Nanobody edits at the surface of a phage gp6-like head-tail connector protein

An asparagine stood out at this site on the phage gp6-like head-tail connector protein, its polar amide lying beside a helical run of leucine, valine and methionine. The binder was a 120-residue nanobody, numbered sequentially rather than by an antibody scheme. All structures and outcomes here were computed from models of the interface, and none was measured.

Target sequence: MSIIEQVKTLLGLSDDLQDNLLSVIQMLTESHFKAYSKQDDIPENLNYIIVEVMVKRFNRIGSEGMSSQTVEGLSMAFELDDFAEYDKVIHRQFASDFQAGFKAL

Starting binder: QVQLQESGGGLVQAGGSLRLSCAASGSLSSDTPMGWYRQAPGKQRELVAHSISADLSPYADSVKGRFTISRDNAKNTVYLQMNSLKPEDTAVYYCNALEIFRGGGVRDYWGQGTQVTVSS

Folding the sequences together gives this model.
């Protein structure tokens, strides 16, 4: 099941009307994860983080949007601190790689 | 009624550059997110880059560092500067505009597409 299919399932979406918006949200969320984690890749076991953050971001757009939604409102939906609650999992995932490097010291 | 007019496609040698333009006409707010998709023969249409705001522009990994999206809100026009072009960038490039409504509803507008062909 793709990330978009998982997000649509959690949001209760059964059609493809939001697929373009979800593609934009996914691309931005993956880019933000890489910036936050300082990694070039997203391990498959952490894809659930992408899914959960995308759901939050989609819901922010929906709850704060008006028929004349402003660009600034859209920017606030994409906060980098959305990943802060996953810090222990993220650090555990990449700390073993970091620890392996430090063993050489 | 909103119409998107693309321009700037063509044939270019690998390593070359092109600049795509997409002008929106009609009643589209200047704050509406705009971006670019592409579709190569036999492949699904893929998101290349989008301009959500001046500070938020997602890019596909395959084009990061080579492509830059920009927007002129006074002209309601989005641009895609494509540098260091590769044969795999060959595709029809489509302009997209996303109207977003409360509750997560969207309305998509699409241009007719412009062909980009990168020869080796």
């Amino acid at each position: 099941m793709s990330i978009i299919e998982q997000v649509k399932t959690l949001l209760g979406l059964s059609d493809d009307l939001q697929d373009n918006l979800l593609s934009v949200i996914q691309m931005l969320t993956e880019s933000h994860f890489k910036a936050y984690s300082k990694q070039d890749d997203i391990p498959e076991n952490l894809n659930y983080i992408i899914v959960e953050v995308m759901v939050k971001r989609f819901n922010r757009i929906g709850s704060e949007g008006m028929s004349s939604q402003t660009v600034e409102g859209l920017s606030m939906a994409f906060e980098l601190d959305d990943f802060a609650e996953y810090d222990k999992v993220i650090h555990r995932q990449f700390a073993s790689d970091f620890q392996a490097g430090f063993k050489a010291l | 009624q909103v119409q998107l007019q693309e321009s700037g496609g063509g044939l270019v040698q690998a390593g070359g550059s092109l600049r795509l333009s997409c002008a929106a006409s009609g009643s589209l707010s200047s704050d509406t997110p705009m971006g670019w998709y592409r579709q190569a023969p036999g492949k699904q249409r893929e998101l290349v880059a989008h301009s959500i705001s001046a500070d938020l522009s997602p890019y596909a990994d395959s084009v990061k560092g080579r492509f830059t999206i920009s927007r002129d809100n006074a002209k309601n026009t989005v641009y895609l500067q494509m540098n260091s072009l590769k044969p795999e960038d060959t595709a029809v490039y489509y302009c997209n505009a996303l109207e977003i409504f409360r509750g997560g509803g969207v309305r998509d507008y699409w241009g007719q597409g412009t062909q980009v062909t990168v020869s080796s």

In the starting model, binder Y37, N96 and D108 hydrogen-bonded to that asparagine, target N20. Each mutant was made from, and compared with, the best design so far, called the incumbent.

Mutant 1. D31→W replaced a CDR1 residue that grazed target Q69, T70 and V71, and I52→G removed a CDR2 side chain resting on target V24 and L74. The mutant was predicted to fall behind the incumbent. The tryptophan lay against target S68 and V71, but the glycine made no lasting contact, so lost hydrophobic packing probably outweighed any gain.

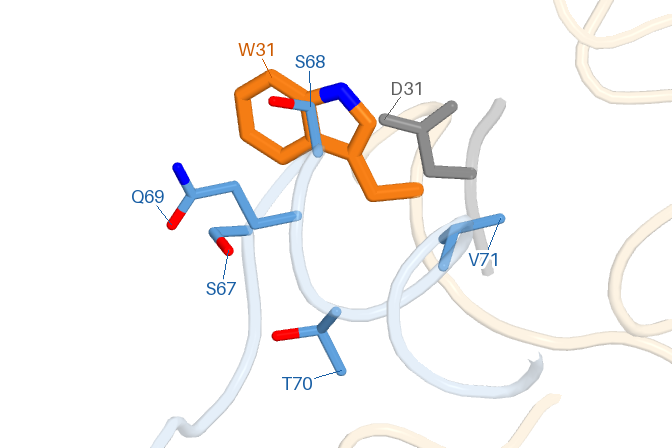
D31→W near target S68 and V71, with the old side chain gray, the new one orange and target residues blue. The close-ups each come from a single predicted structure, whose polar contacts are dashed; only those that persist from model to model count as bonds in the text.

Mutant 2. P58→L altered a CDR2 contact with target M27 and L28, and V106→F a CDR3 contact with target L21. Predicted affinity fell steeply, and the model could not place the binder reliably. Either larger side chain may have crowded the helix.

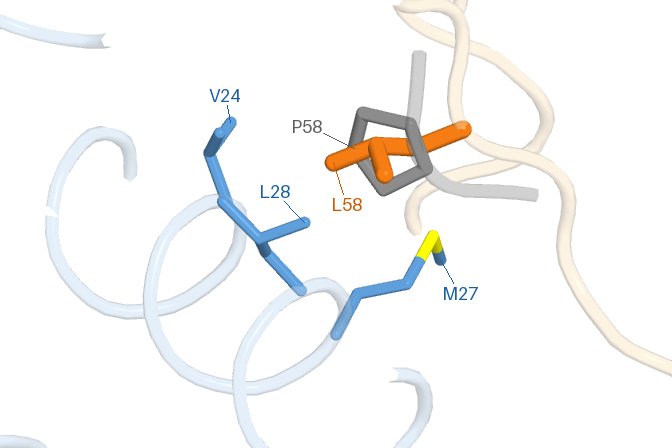
P58→L beside target V24, M27 and L28.

Mutant 3. S53→D changed a CDR2 residue touching target V71, and G105→R a CDR3 residue that brushed target Q18. Computed affinity increased, and this mutant became the incumbent. The aspartate rested on target L28 and hydrogen-bonded to H32, while binder D31 gained hydrogen bonds to the backbone of target V71 and E72. The arginine remained peripheral, making D53 the likelier contributor, though it was not tested alone.

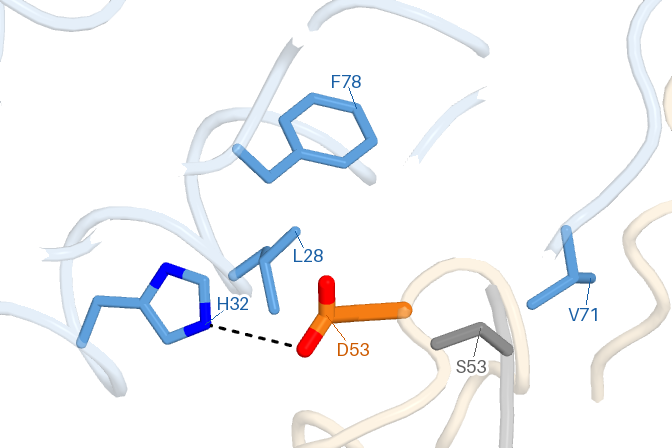
S53→D with target L28, H32, V71 and F78, the old binder laid onto the new pose.

Mutant 4. S51→A in CDR2 and G104→I in CDR3 replaced residues lightly touching target V71 and target Q18, L21, F58 and G62, respectively. The result was a large predicted loss, with no dependable binding geometry. Isoleucine may have been too bulky, but the alanine could not be excluded.

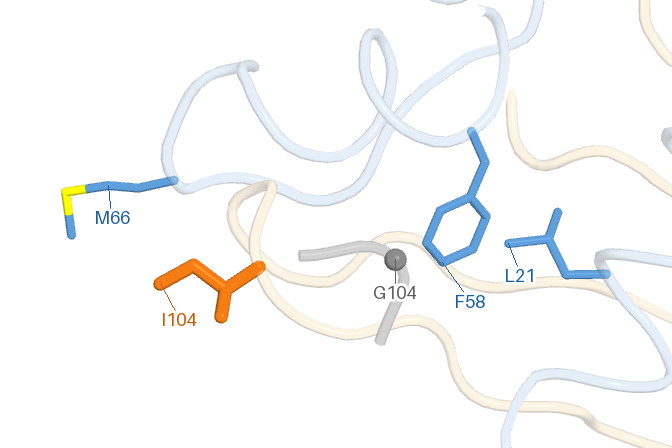
G104→I near target L21, F58 and M66, laid onto the earlier design's pose.

Mutant 5. I52→F enlarged a side chain now nestled against target V24, L74 and F78, and D108→L removed a CDR3 hydrogen bond to target N20. The pair was predicted to trail the incumbent badly, and its placement was uncertain. The ring may have overfilled its space, and leucine cannot hydrogen-bond through its side chain.

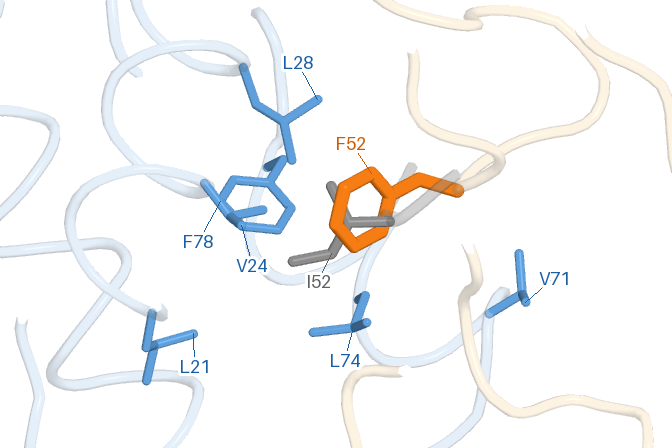
I52→F among target V24, L28, L74 and F78.

Mutant 6. D31→N neutralized a residue that lay against target T70 and V71 and bonded to the V71 and E72 backbone, close to E72's like charge. D53→S restored serine at the contact with target L28 and H32. Modelled affinity fell. N31 only grazed the target and S53 returned to target V71, suggesting that the lost hydrogen bonds mattered more than any relief of repulsion.

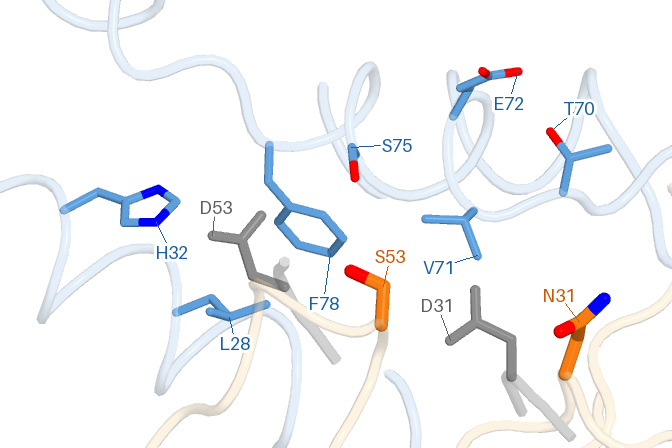
D31→N and D53→S with target L28, H32, T70, V71 and E72.

Mutant 7. D31→S shortened the residue holding target T70 to E72, and P58→V replaced the proline on target M27 and L28. Predicted affinity decreased relative to the incumbent. Valine kept the proline's partners, but serine disengaged, and binder Y37 lost its hydrogen bond to target N20. Those polar losses plausibly accounted for the decline.

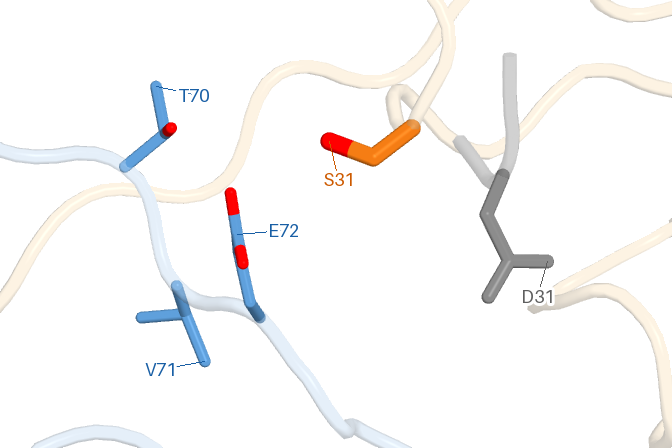
D31→S beside target T70, V71 and E72.

Mutant 8. I52→V trimmed the side chain on target V24, L74 and F78, and F101→Y added a hydroxyl to a CDR3 ring lying on target S68. A loss of affinity was predicted. Valine no longer reached F78 and tyrosine scarcely met S68, so slightly thinner packing at either position could have been responsible.

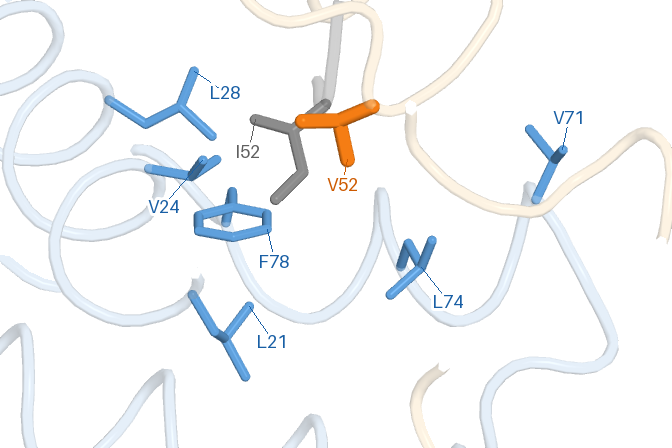
I52→V among target V24, L74 and F78.

Mutant 9. I52→P replaced the same hydrophobic contact, and D53→Y the aspartate engaging target L28 and H32. The mutant came out behind the incumbent in the prediction. Proline merely brushed target V71, while tyrosine spread over V24, L28 and L74 without bonding to H32. The ring apparently could not substitute for both original residues.

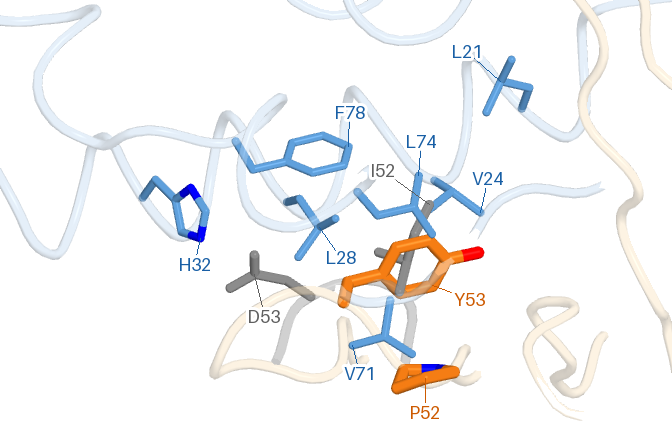
D53→Y and I52→P with target V24, L28, H32, V71 and L74.

Mutant 10. L56→S changed a CDR2 residue resting on target S31 and H32, and G103→N a CDR3 glycine bonded backbone to backbone with target G62. Computed affinity dropped sharply. Serine hydrogen-bonded to H32, and the asparagine's backbone paired with target S63 and G65 instead. These new bonds seemingly did not repay the lost leucine packing or the changed loop pairing.

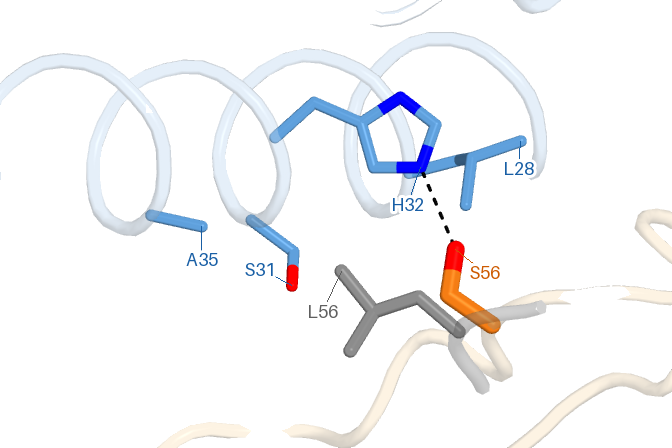
L56→S near target L28, S31 and H32.

Mutant 11. R102→P and G104→P replaced CDR3 residues that only skimmed the target, the first around G62 to M66 and the second at Q18, L21, F58 and G62. Predicted affinity increased, and both prolines were carried forward. P102 settled on target M66, and P104 on target L21, F58, I61 and G62. Together they probably added nonpolar contact and stiffened the loop.

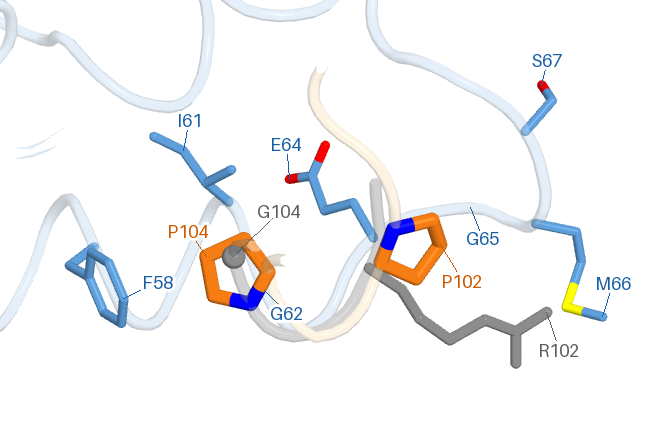
G104→P and R102→P with target F58, I61, G62 and M66.

Mutant 12. In CDR3, N96→Y replaced a residue by then only grazing target N20, and I100→L one that touched target L21, Q69 and L74 and bonded to the Q69 backbone. The predicted loss was large. Tyrosine found no stable partner, and leucine exchanged Q69 for M66. Binder Y37 also lost its packing on N20, hinting that the fit had been disturbed in several places.

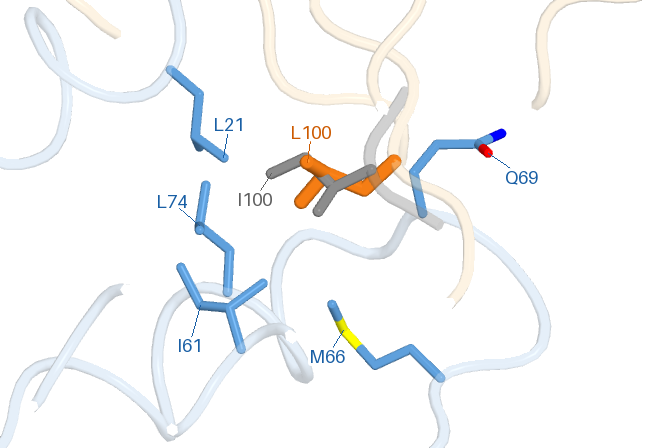
I100→L among target L21, M66, Q69 and L74.

Mutant 13. H50→D altered a CDR2 contact with target V24, and D53→N neutralized the partner of target L28 and H32. The mutant was predicted to rank far below the incumbent, and no trustworthy complex emerged. Burying a carboxylate against valine would be costly, though the asparagine may have shared the blame.

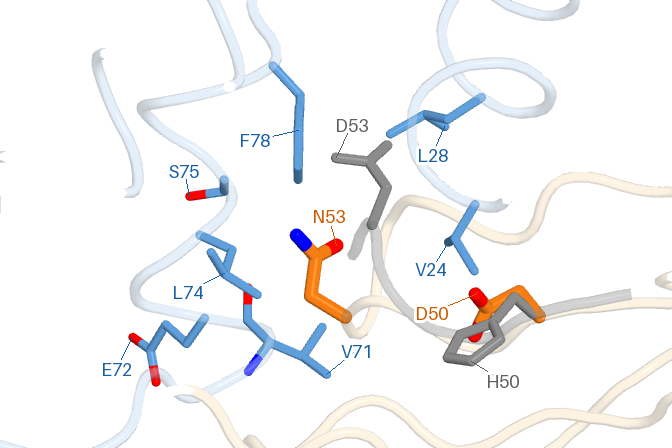
D53→N and H50→D near target V24, L28 and L74, laid onto the earlier design's pose.

Mutant 14. D31→L replaced the aspartate on target T70 to E72, and I52→R the isoleucine on target V24, L74 and F78. Modelled affinity fell a long way. Leucine retained only the backbone bond to V71, and arginine lay on target L28, away from the isoleucine's partners. A long, charged side chain probably suited that hydrophobic patch poorly.

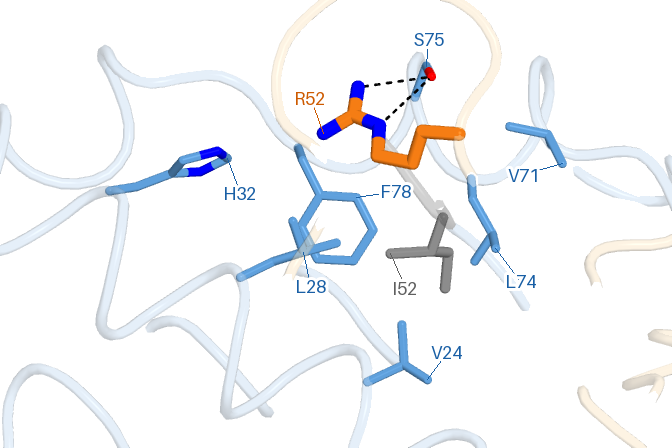
I52→R with target V24, L28, L74 and F78.

Mutant 15. L56→V shortened the contact with target S31 and H32, and G103→V replaced the glycine bonded to target G62. Predicted affinity decreased greatly. V56 still touched the helix, at L28 and H32, but V103 lost the backbone bond. As in mutant 10, the loop may have needed glycine's conformational freedom, although position 56 changed both times.

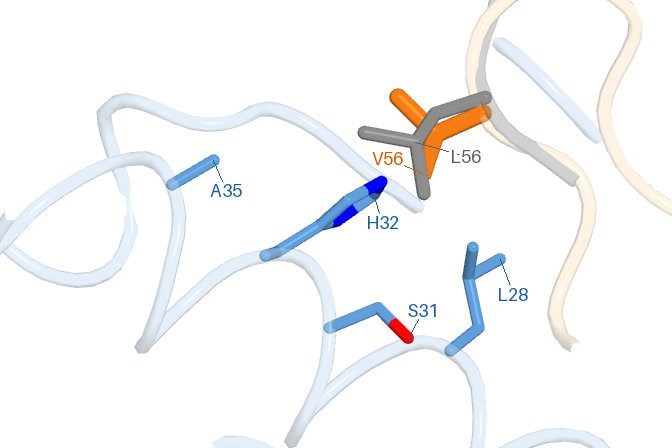
L56→V near target L28, S31 and H32.

Mutant 16. D31→K reversed the charge of the residue bonded to the target backbone beside E72, and E99→L changed a CDR3 residue with no consistent partner. The computed result was a loss of affinity. Lysine touched only target V71, and L99 remained unengaged. No salt bridge to E72 appeared, and the lost backbone bonds were the likelier cause.

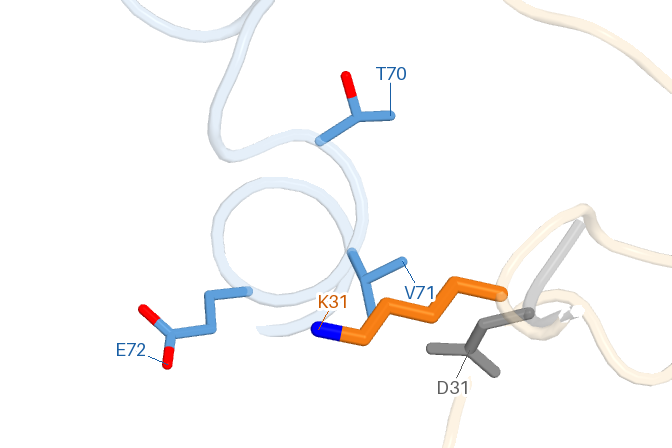
D31→K beside target T70, V71 and E72.

Mutant 17. F101→L replaced the ring on target S68, and P104→V the proline on target L21, F58, I61 and G62. The mutant was predicted to surpass the incumbent and took its place. L101 made no sustained contact, whereas V104 kept F58 and I61 and formed a backbone hydrogen bond to target Q18, which binder V106 also reached. Valine's backbone NH, absent in proline, may have enabled this, though the edits were not separated.

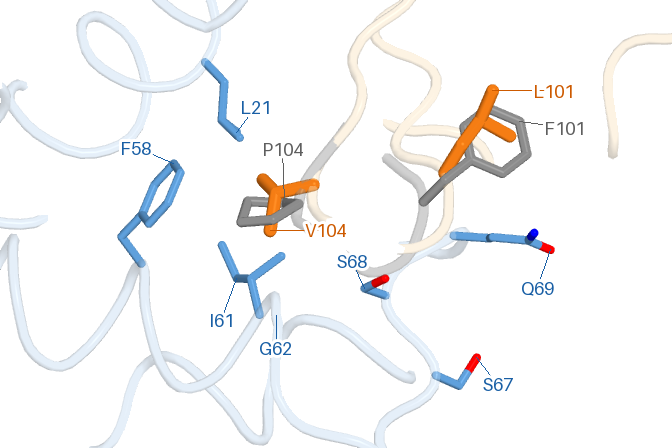
P104→V and F101→L with target F58, I61 and S68.

Mutant 18. V104→L enlarged the residue engaging target Q18, F58 and I61, and D108→L replaced the aspartate bonded to target N20. Predicted affinity fell severely, and the binder shifted on the target. L104 extended to target G62 and M66, and L108 lay on N20 and V24, but both positions lost their hydrogen bonds, as did binder D31. Added hydrophobic contact apparently could not replace this polar anchoring.

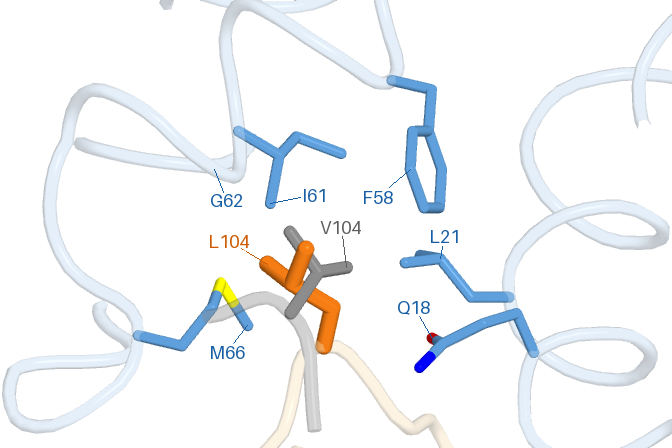
V104→L with target Q18, F58, I61, G62 and M66.

The best design was mutant 17, which carried S53→D, F101→L, R102→P, G104→V and G105→R relative to the start. It was predicted to bind far better than the starting nanobody, with a confidently modelled interface.

Final binder: QVQLQESGGGLVQAGGSLRLSCAASGSLSSDTPMGWYRQAPGKQRELVAHSIDADLSPYADSVKGRFTISRDNAKNTVYLQMNSLKPEDTAVYYCNALEILPGVRVRDYWGQGTQVTVSS

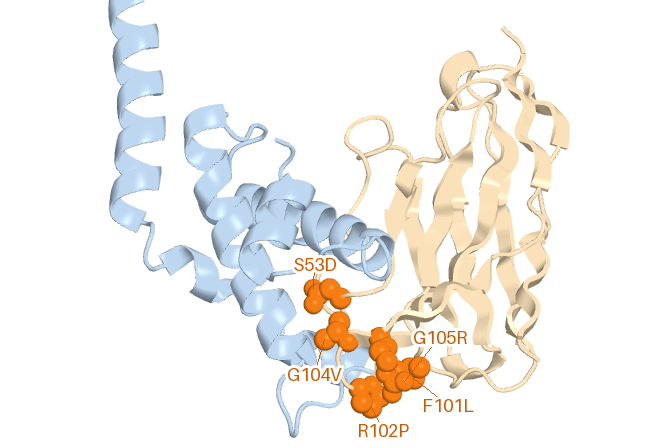
The whole final complex, with the target pale blue, the binder pale orange and side chains that differ from the start as orange spheres.

Because edits came in pairs, preferences at single positions remained inferences. The predictions favored closely fitted nonpolar side chains over the target's hydrophobic surface: binder I52 on target V24, L74 and F78, P58 on M27 and L28, and I100 on L21 and L74. They also favored binder L56 against target S31 and H32, and a compact residue at binder 104, valine or proline, against target F58 and I61.

Around that core, the predictions favored polar anchors: binder Y37 and D108 at target N20, and binder D31 at the backbone of target V71 and E72. Aspartate was preferred at binder 53, although its bond to target H32 was absent from the final model. The salt bridge from binder D61 to target K34 was present at both start and finish but was never tested. Changes to avoid, on these predictions, were replacing binder D31, I52, L56 or G103, placing charge against target V24, exceeding valine's size at binder 104, and trading the hydrogen bond of binder D108 for hydrophobic bulk.